The target is a mobile element protein from Streptococcus mitis, or possibly one domain of it, and the binder is an antibody Fv. The structures are models, so every effect on binding is a prediction rather than a measurement.

Target: MLDRFHIVQHMSRAMSCVRVQIMNQFHRKSHEYKAIKRYWKLIQQDSRKLSDKRFYRPTFRMHLANKEILDKLLSYSEDLKHHYHLYDSCFFTFRIRNRINFSGSLRTI

Starting design: VH: QVQLVQSGAEVKKPGASVKVSCKASGYIFTDSVIHWVRQAPGQRLEWMGWIDVKNDETRYSQKFQDRVTITRDTSTTTAYMELSSLRSEDTAVYYCALESLEDDVDGLAIWGQGTMVTVSS VL: DIVMTQSPDSLAVSLGERATINCKSSQSLLEPNTDEDYLAWYQQKPGQPPNLLIYWASSRYSGVPDRFSGSGSGTDFTLTISSLQAEDVAVYYCHQSVSPEETFGGGTKVEIK

Modelled complex:
């Protein structure tokens, strides 16, 4: 039986492998390669935990929130977008499953 | 070899304009962001702005925003900086500088030789 | 604007001795998502344009001798020349690019004692 820590750890490793594979499809001097390489941590986070606070990002030369950076990165590759959405939905599904289990125990009344 | 070669020294009167050229060679010009930095005699380096050659986007220092225009000509691989309404305090060496083209390097890696602009009555 | 304050204004060091140059920014230069400090060091010899030495606070640019090292993070940064050579006589500038308004420090002149 995998606990929550081990599930998140497996998900994060899988997403990191996919991210590196997709990043390497871009030319090493491209903006896309640089952006994915520099902001890799955002691609491995739960989208609901990303800040919406905007400030200047030198890599993009724009004022962007973390949510907006993630959207830009995902726009570079439909494969990256697809795998991230699967990854992100595992976070959501895991939280809902834990809430249902707790609520299910109370429903026996 | 990546190289930036600037136009020659200029002498101007107050109220005139100056346009300094920066000829790039040895790399794909449209891959570049070119900065302009000046230095008055005995003073610190002062950032004026940059141009992204690919999309013609510019950013100017607030100090110079009303008087500076940075442009480029992709057919001649040349960037330009024009400073208008010159005053004696604009007397300085003006440099163009190229952001590193390397993905794991940040900073102004290649500099032009500088252009002395003297503003005097 | 982010103010960049260098100290000392000038420094006299004997050949082969350590030179230490400080740079303090009025705001953090760290991009928290990438863990990169947008701080660079430039060397300018008399009559020459600046040369890039250090970027991201501590990364040595290609061809820069090992005696040059950068350290610090956030608002406090240091350039160290571990064994000063005659060719290191120059003015050294720190530079930030974390904000849209890029700024340089006032410079530190390094001379042979």
């Amino acid at each position: 039986m995998l606990d929550r820590f081990h599930i998140v750890q497996h998900m994060s490793r899988a997403m990191s492998c996919v991210r590196v594979q997709i990043m390497n499809q871009f030319h090493r001097k491209s903006h896309e390669y640089k952006a994915i390489k520099r902001y890799w941590k955002l691609i491995q986070q739960d989208s609901r935990k990303l800040s919406d606070k905007r400030f200047y990002r030198p890599t993009f030369r724009m004022h962007l929130a973390n949510k907006e950076i993630l959207d830009k990165l995902l726009s570079y590759s439909e494969d990256l977008k697809h795998h991230y959405h699967l990854y992100d939905s595992c976070f959501f599904t895991f939280r809902i499953r834990n809430r249902i289990n707790f609520s299910g125990s109370l429903r026996t009344i | 070899q990546v190289q930036l070669v600037q136009s020659g020294a200029e002498v101007k009167k107050p109220g005139a304009s100056v346009k300094v050229s920066c000829k790039a060679s040895g790399y794909i010009f449209t891959d570049s962001v070119i900065h302009w930095v000046r230095q008055a005699p005995g003073q610190r380096l002062e950032w004026m702005g940059w141009i992204d050659v690919k999309n013609d986007e510019t950013r100017y220092s607030q100090k110079f925003q009303d008087r500076v225009t940075i442009t480029r000509d992709t057919s001649t691989t040349t960037a330009y900086m024009e400073l208008s309404s010159l005053r004696s305090e604009d007397t300085a060496v003006y440099y163009c500088a190229l952001e590193s083209l390397e993905d794991d390097v940040d900073g102004l890696a290649i500099w032009g030789q500088g252009t002395m602009v003297t503003v005097s009555s | 604007d982010i103010v960049m304050t260098q100290s000392p204004d000038s420094l006299a060091v004997s050949l082969g001795e350590r030179a230490t140059i400080n740079c303090k920014s009025s705001q953090s230069l760290l991009e928290p998502n990438t863990d990169e400090d947008y701080l660079a060091w430039y060397q300018q010899k008399p009559g020459q344009p600046p040369n890039l030495l250090i970027y991201w606070a501590s990364s040595r640019y290609s061809g820069v001798p090992d005696r040059f090292s950068g350290s610090g993070s956030g608002t406090d940064f240091t350039l160290t020349i571990s064994s000063l050579q005659a060719e290191d006589v120059a003015v050294y500038y720190c530079h930030q690019s974390v904000s849209p308004e890029e700024t340089f420090g006032g410079g530190t002149k390094v001379e042979i004692k």

The site is rich in positive charge. It includes a helix bearing R38, Y39 and K41, and a stretch running from Y56 to R61. Binder residues are marked HC (heavy chain) or LC (light chain), and unmarked residues belong to the target. Numbering is sequential along each chain. Each variant is compared with its parent, the best design so far.

## Variant 1: LC D35->I

LC D35, in CDR-L1, forms a salt bridge with K41. In terms of predicted binding, LC D35->I is a step backward from the parent.

Isoleucine finds no steady partner, and nearby LC E31 trades its salt bridge with R57 for other contacts. The likely cost is lost charge pairing, which a hydrocarbon side chain cannot replace.

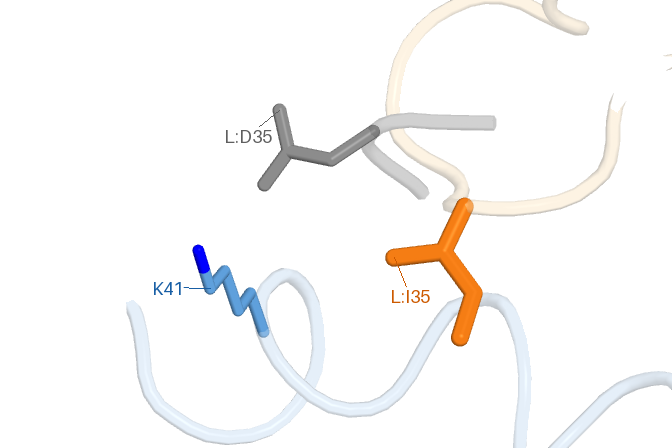
LC D35->I near target K41, with the old side chain gray, the new one orange and the target blue. Only one of the repeated predictions is pictured each time, with dashes for its possible hydrogen bonds; the description keeps to bonds found in a majority of the models.

## Variant 2: HC D52->H, HC T58->I, LC E31->D

Neither HC residue, both in CDR-H2, has a steady contact. LC E31 packs against Y39, hydrogen-bonds to it and pairs with R57. Modelled binding for this variant shows a loss relative to the parent.

LC D31 keeps only the hydrogen bond, HC H52 grazes R61, and HC I58 makes no lasting contact. Aspartate may be too short to serve both Y39 and R57, though the mutations are not tested separately.

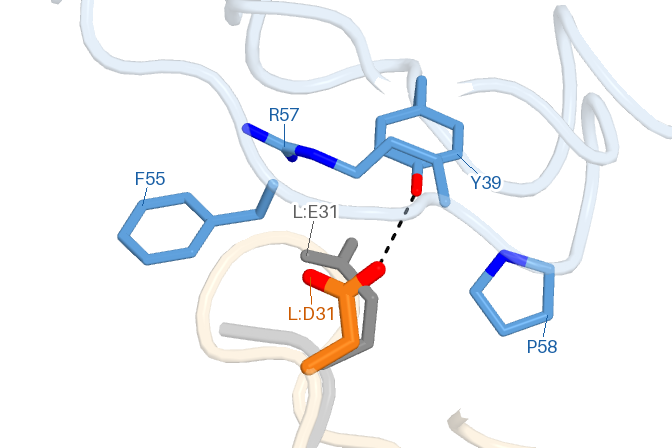
LC E31->D with target Y39, F55, R57 and P58.

## Variant 3: LC T34->A, LC Y38->D, LC P100->S

LC T34 rests against R38 and Y39. LC Y38 packs on P58 and hydrogen-bonds to T59, while LC P100, in CDR-L3, lies against Y56. Carrying these mutations, the binder is predicted to interact far more weakly than the parent.

The model gives no reliable placement, so there are no new contacts to read. Changing three packing residues at once may remove too much support.

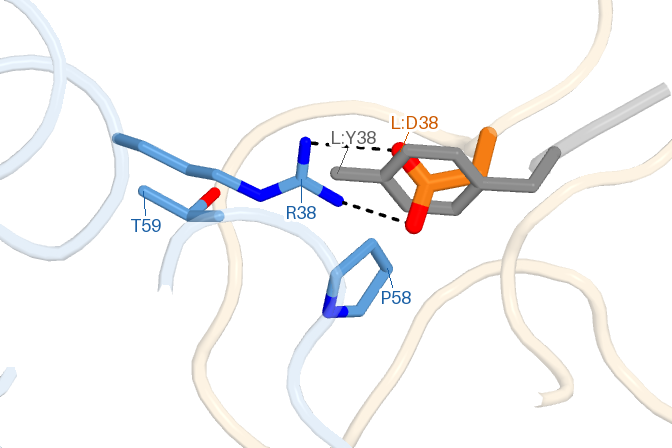
LC Y38->D with target R38, P58 and T59.

## Variant 4: LC N33->D, LC Y38->D, LC P100->S

LC N33 packs against Y39 and hydrogen-bonds to R57. The other two mutations again alter the residues facing P58, T59 and Y56. This combination seems binding-neutral in the model.

LC D33 pairs with R57, LC D38 pairs with R38, and LC S100 still touches Y56. Some contacts are lost, including the LC E31 bridge to R57. Comparison with variant 3 suggests that LC T34 matters, that LC D33 compensates for the shared mutations, or both.

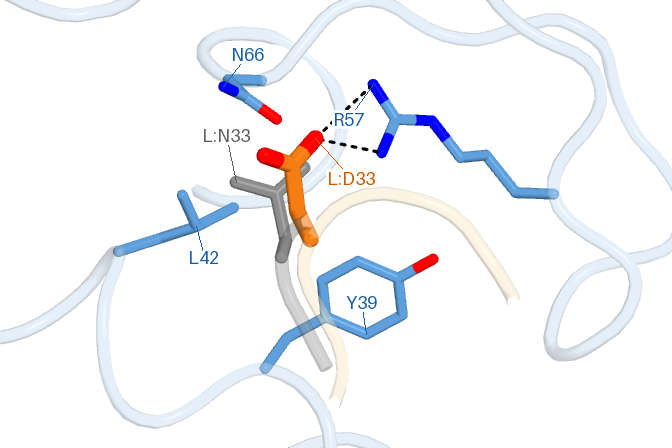
LC N33->D with target Y39, L42, R57 and N66.

## Variant 5: LC P32->S

LC P32 sits against F55. The predicted effect of LC P32->S on binding is neutral.

Serine only brushes K41. Its neighbor LC N33 gains contacts with L42 and N66 but loses its hydrogen bond to R57. The loop appears to exchange one set of contacts for a comparable one.

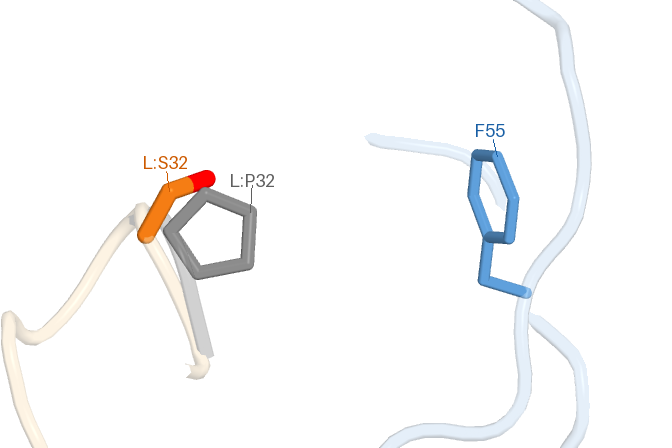
LC P32->S with target F55.

## Variant 6: HC V33->P, LC S97->V, LC S99->Y

HC V33, in CDR-H1, packs against R61. Both CDR-L3 serines skim Y56, and LC S97 also skims P58. With these mutations, the modelled interaction suffers.

HC P33 has little contact with R61, the larger LC side chains add no real packing, and LC Y38 loses its hydrogen bond to T59. Proline may distort its loop, or the added bulk may fit poorly.

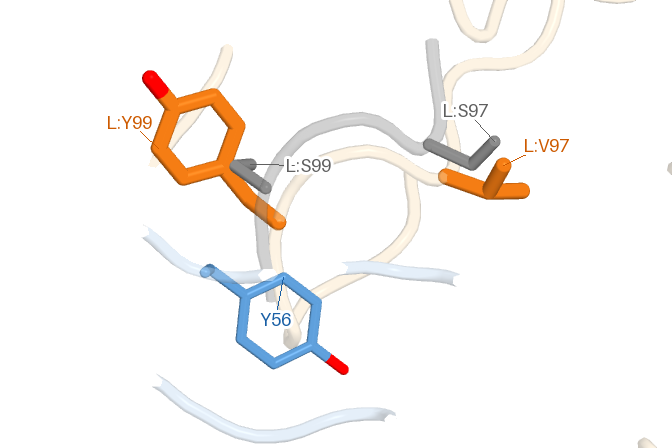
LC S97->V and LC S99->Y with target Y56.

## Variant 7: LC S99->D

LC S99 makes only glancing contact with Y56. For predicted binding, LC S99->D is neither a gain nor a loss.

Aspartate stays just as peripheral. Even on a basic target, an added acid probably needs a partner within reach to help.

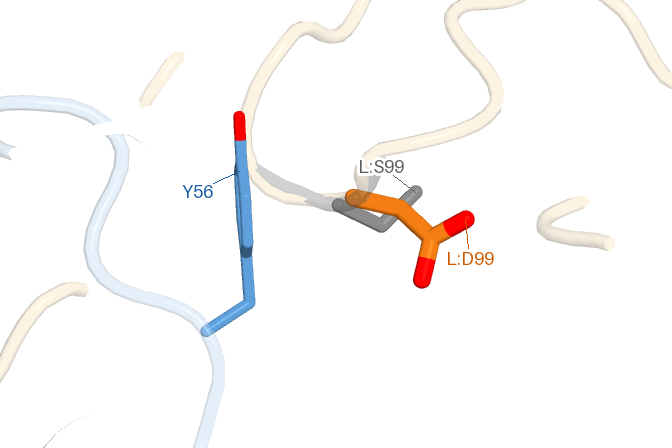
LC S99->D with target Y56.

## Variant 8: LC N33->E

LC N33 lies against Y39 and hydrogen-bonds to R57. Computed binding for LC N33->E shows a gain, and this variant becomes the parent.

Glutamate packs against Y39, L42 and N66 and hydrogen-bonds to N66. Its extra methylene plausibly extends the packing and carries the polar tip to a new partner.

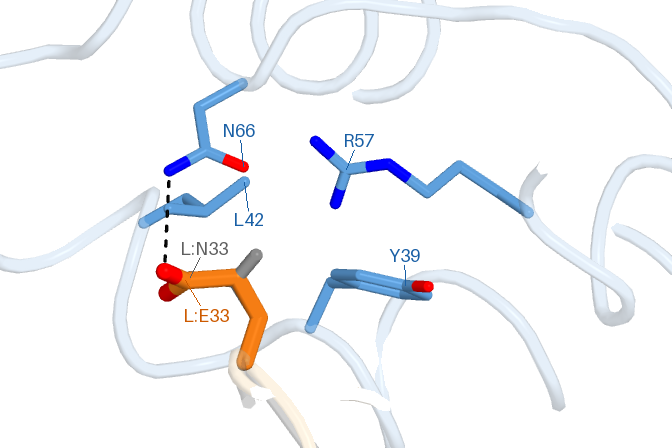
LC N33->E with target Y39, L42, R57 and N66.

## Variant 9: HC V33->E, LC S97->N, LC S99->W

HC V33 packs on R61, while LC S97 and LC S99 graze P58 and Y56, respectively. This variant's predicted interaction is much weaker than the parent's.

HC E33 and LC E102 both gain salt bridges with R61, but the LC D35 bridge to K41 disappears, as do LC contacts with T59 and R38. LC N97 and LC W99 remain marginal. New charge pairs apparently cannot offset disruption elsewhere, though the mutation responsible is unclear.

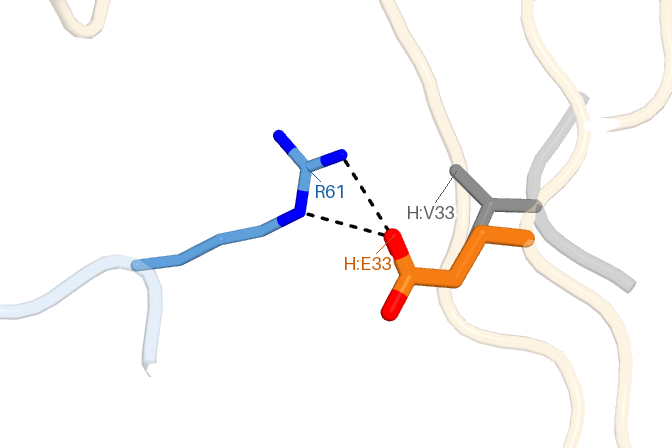
HC V33->E with target R61.

## Variant 10: HC D52->L, LC E36->K, LC E102->Q

HC D52 and LC E102 have no steady contacts, and LC E36 just brushes R38. Together, the mutations seem to help modelled binding, and all three pass into the new parent.

HC L52 packs against R61, while neither new LC residue holds a contact. LC E33 gains a salt bridge with R57 and leaves L42. Leucine suits the hydrocarbon stem of arginine, but it cannot be credited alone.

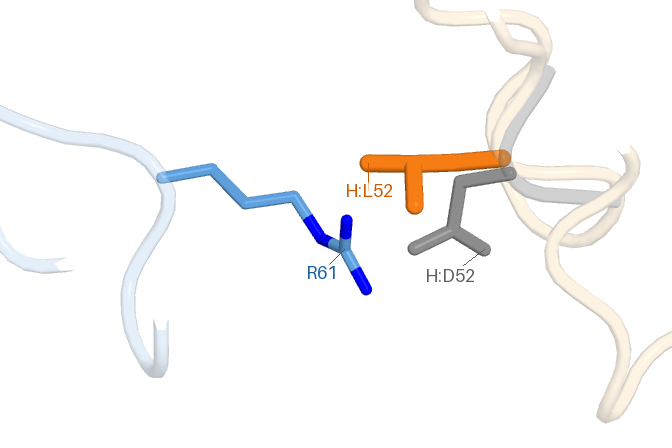
HC D52->L with target R61.

## Variant 11: HC L52->K

HC L52 rests against R61. The computed effect of HC L52->K is neutral, so leucine stays.

Lysine puts a positive charge near R61 with no evident penalty, which the contacts do not explain. The previous gain therefore seems not to require leucine specifically.

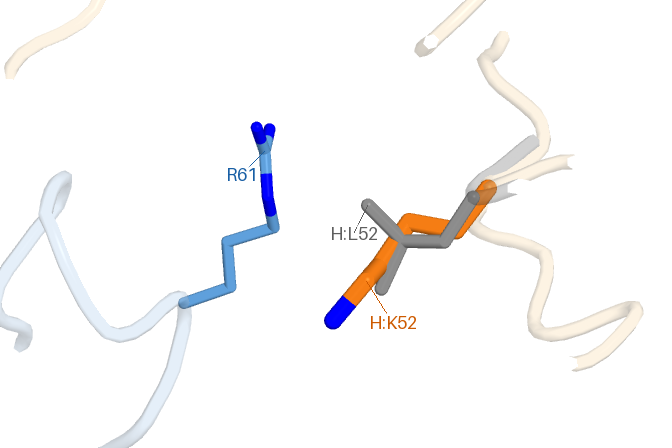
HC L52->K with target R61.

## Variant 12: LC S99->G

LC S99 still only skims Y56. The predicted interaction is unaffected by LC S99->G.

Glycine keeps the same faint contact, suggesting that the serine side chain contributes little.

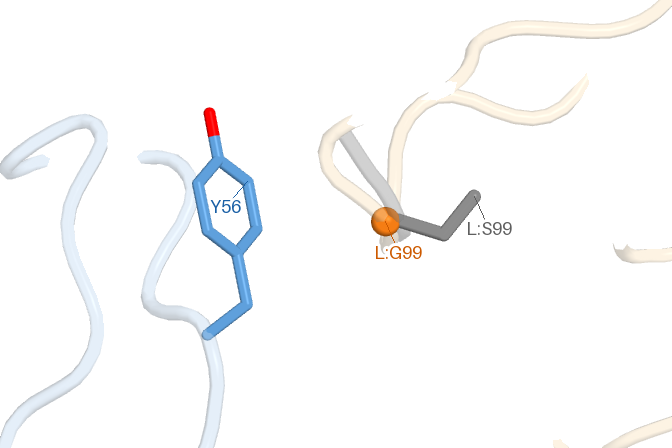
LC S99->G with target Y56.

## Variant 13: HC D104->S, LC E33->F, LC P100->S

HC D104, in CDR-H3, grazes K37, and LC P100 packs on Y56. LC E33 packs against Y39 and N66, pairs with R57 and hydrogen-bonds to N66. In predicted binding, this set falls behind the parent.

LC F33 spreads across Y39, K41, L42, Q45 and N66 but makes neither polar bond. HC S104 has no steady contact, and LC S100 keeps Y56. Broader packing probably fails to replace glutamate's bonds, although the other mutations may contribute.

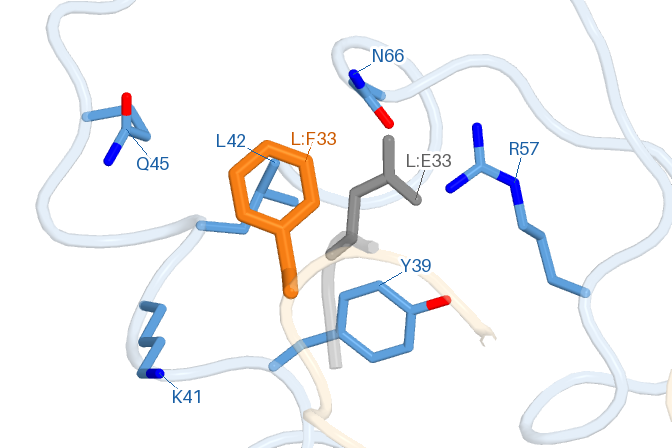
LC E33->F with target Y39, K41, L42, Q45, R57 and N66.

## Variant 14: HC V33->A, LC S97->L, LC S99->T

HC V33 packs on R61, and the serines lie at the edge of contact with Y56 and P58. Modelled binding comes out level with the parent.

All three new residues touch the target only lightly. HC D104 and HC D106 gain salt bridges with R38, perhaps offsetting contacts lost by HC D103 and LC W56. Valine's packing seems dispensable here, so its loss alone is unlikely to explain variants 6 and 9.

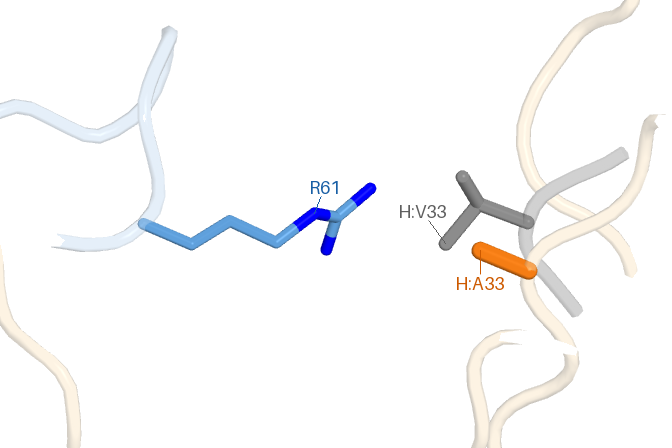
HC V33->A with target R61.

## Variant 15: HC D103->F, HC D106->G, LC P32->E

HC D103 packs against R28 and Y33 and forms salt bridges with R28 and K37. HC D106 grazes R38, and LC P32 now grazes K41. With these mutations, the binder's predicted interaction is stronger than the parent's, and all three are kept.

HC F103 only brushes R38, HC G106 has no steady contact, and LC E32 makes a backbone hydrogen bond with K41. Nearby in CDR-H3, HC L101 and HC E102 gain backbone hydrogen bonds with K34 and R38, respectively, and HC D104 pairs with K34. The gain may come from the loop resettling, perhaps eased by glycine's flexibility.

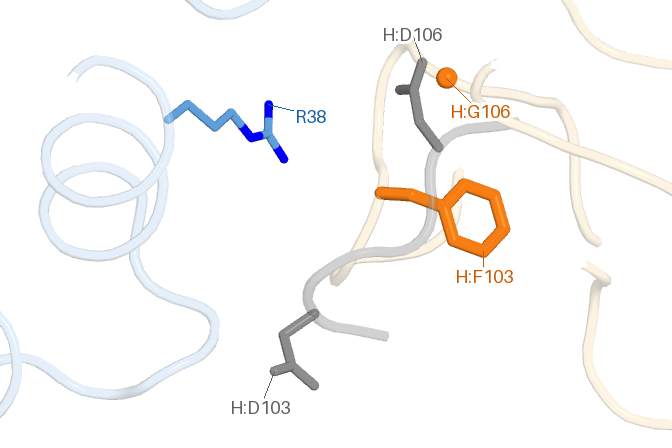
HC D103->F and HC D106->G near target R38, with the old binder laid onto the new pose.

## What the target wants

Variant 15 is the best design overall, with a confidently modelled interface and far better predicted binding than the start. It carries HC D52->L, HC D103->F, HC D106->G, LC P32->E, LC N33->E, LC E36->K and LC E102->Q.

Final design: VH: QVQLVQSGAEVKKPGASVKVSCKASGYIFTDSVIHWVRQAPGQRLEWMGWILVKNDETRYSQKFQDRVTITRDTSTTTAYMELSSLRSEDTAVYYCALESLEFDVGGLAIWGQGTMVTVSS VL: DIVMTQSPDSLAVSLGERATINCKSSQSLLEEETDKDYLAWYQQKPGQPPNLLIYWASSRYSGVPDRFSGSGSGTDFTLTISSLQAEDVAVYYCHQSVSPEQTFGGGTKVEIK

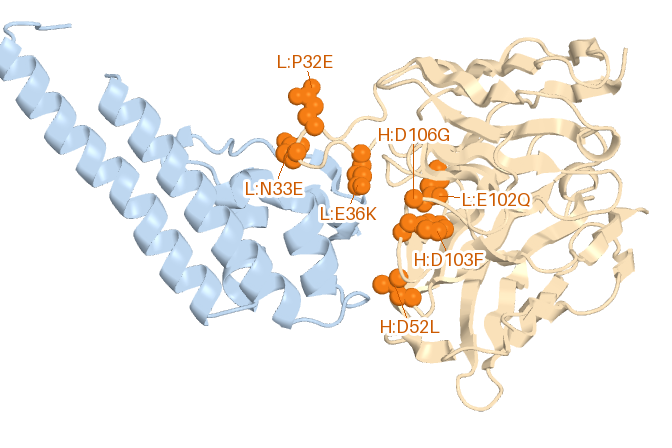
The whole final complex, with the target pale blue, the binder pale orange and side chains that differ from the start as orange spheres.

The predictions favor acids placed within reach of the target's basic residues. In CDR-L1, that means glutamates at LC 31 and LC 33 for Y39 and R57, with the latter also reaching N66, and aspartate at LC 35 for K41. Single mutations support the choices at LC 33 and LC 35 most directly. In CDR-H3, HC D104 pairs with K34 and R38, and HC E99 with R61.

Packing completes the modelled interface: LC T34 and LC W56 against R38, LC Y38 against P58, and HC V33, HC W50 and HC L52 around R61. LC 99 tolerates small residues, and HC 52 accepts lysine as well as leucine.

The predictions argue against making LC 35 hydrophobic. Less certainly, because these mutations come in groups, they disfavor shortening LC E31, trimming LC T34, putting an aromatic at LC 33 or LC 99, and placing proline or glutamate at HC 33.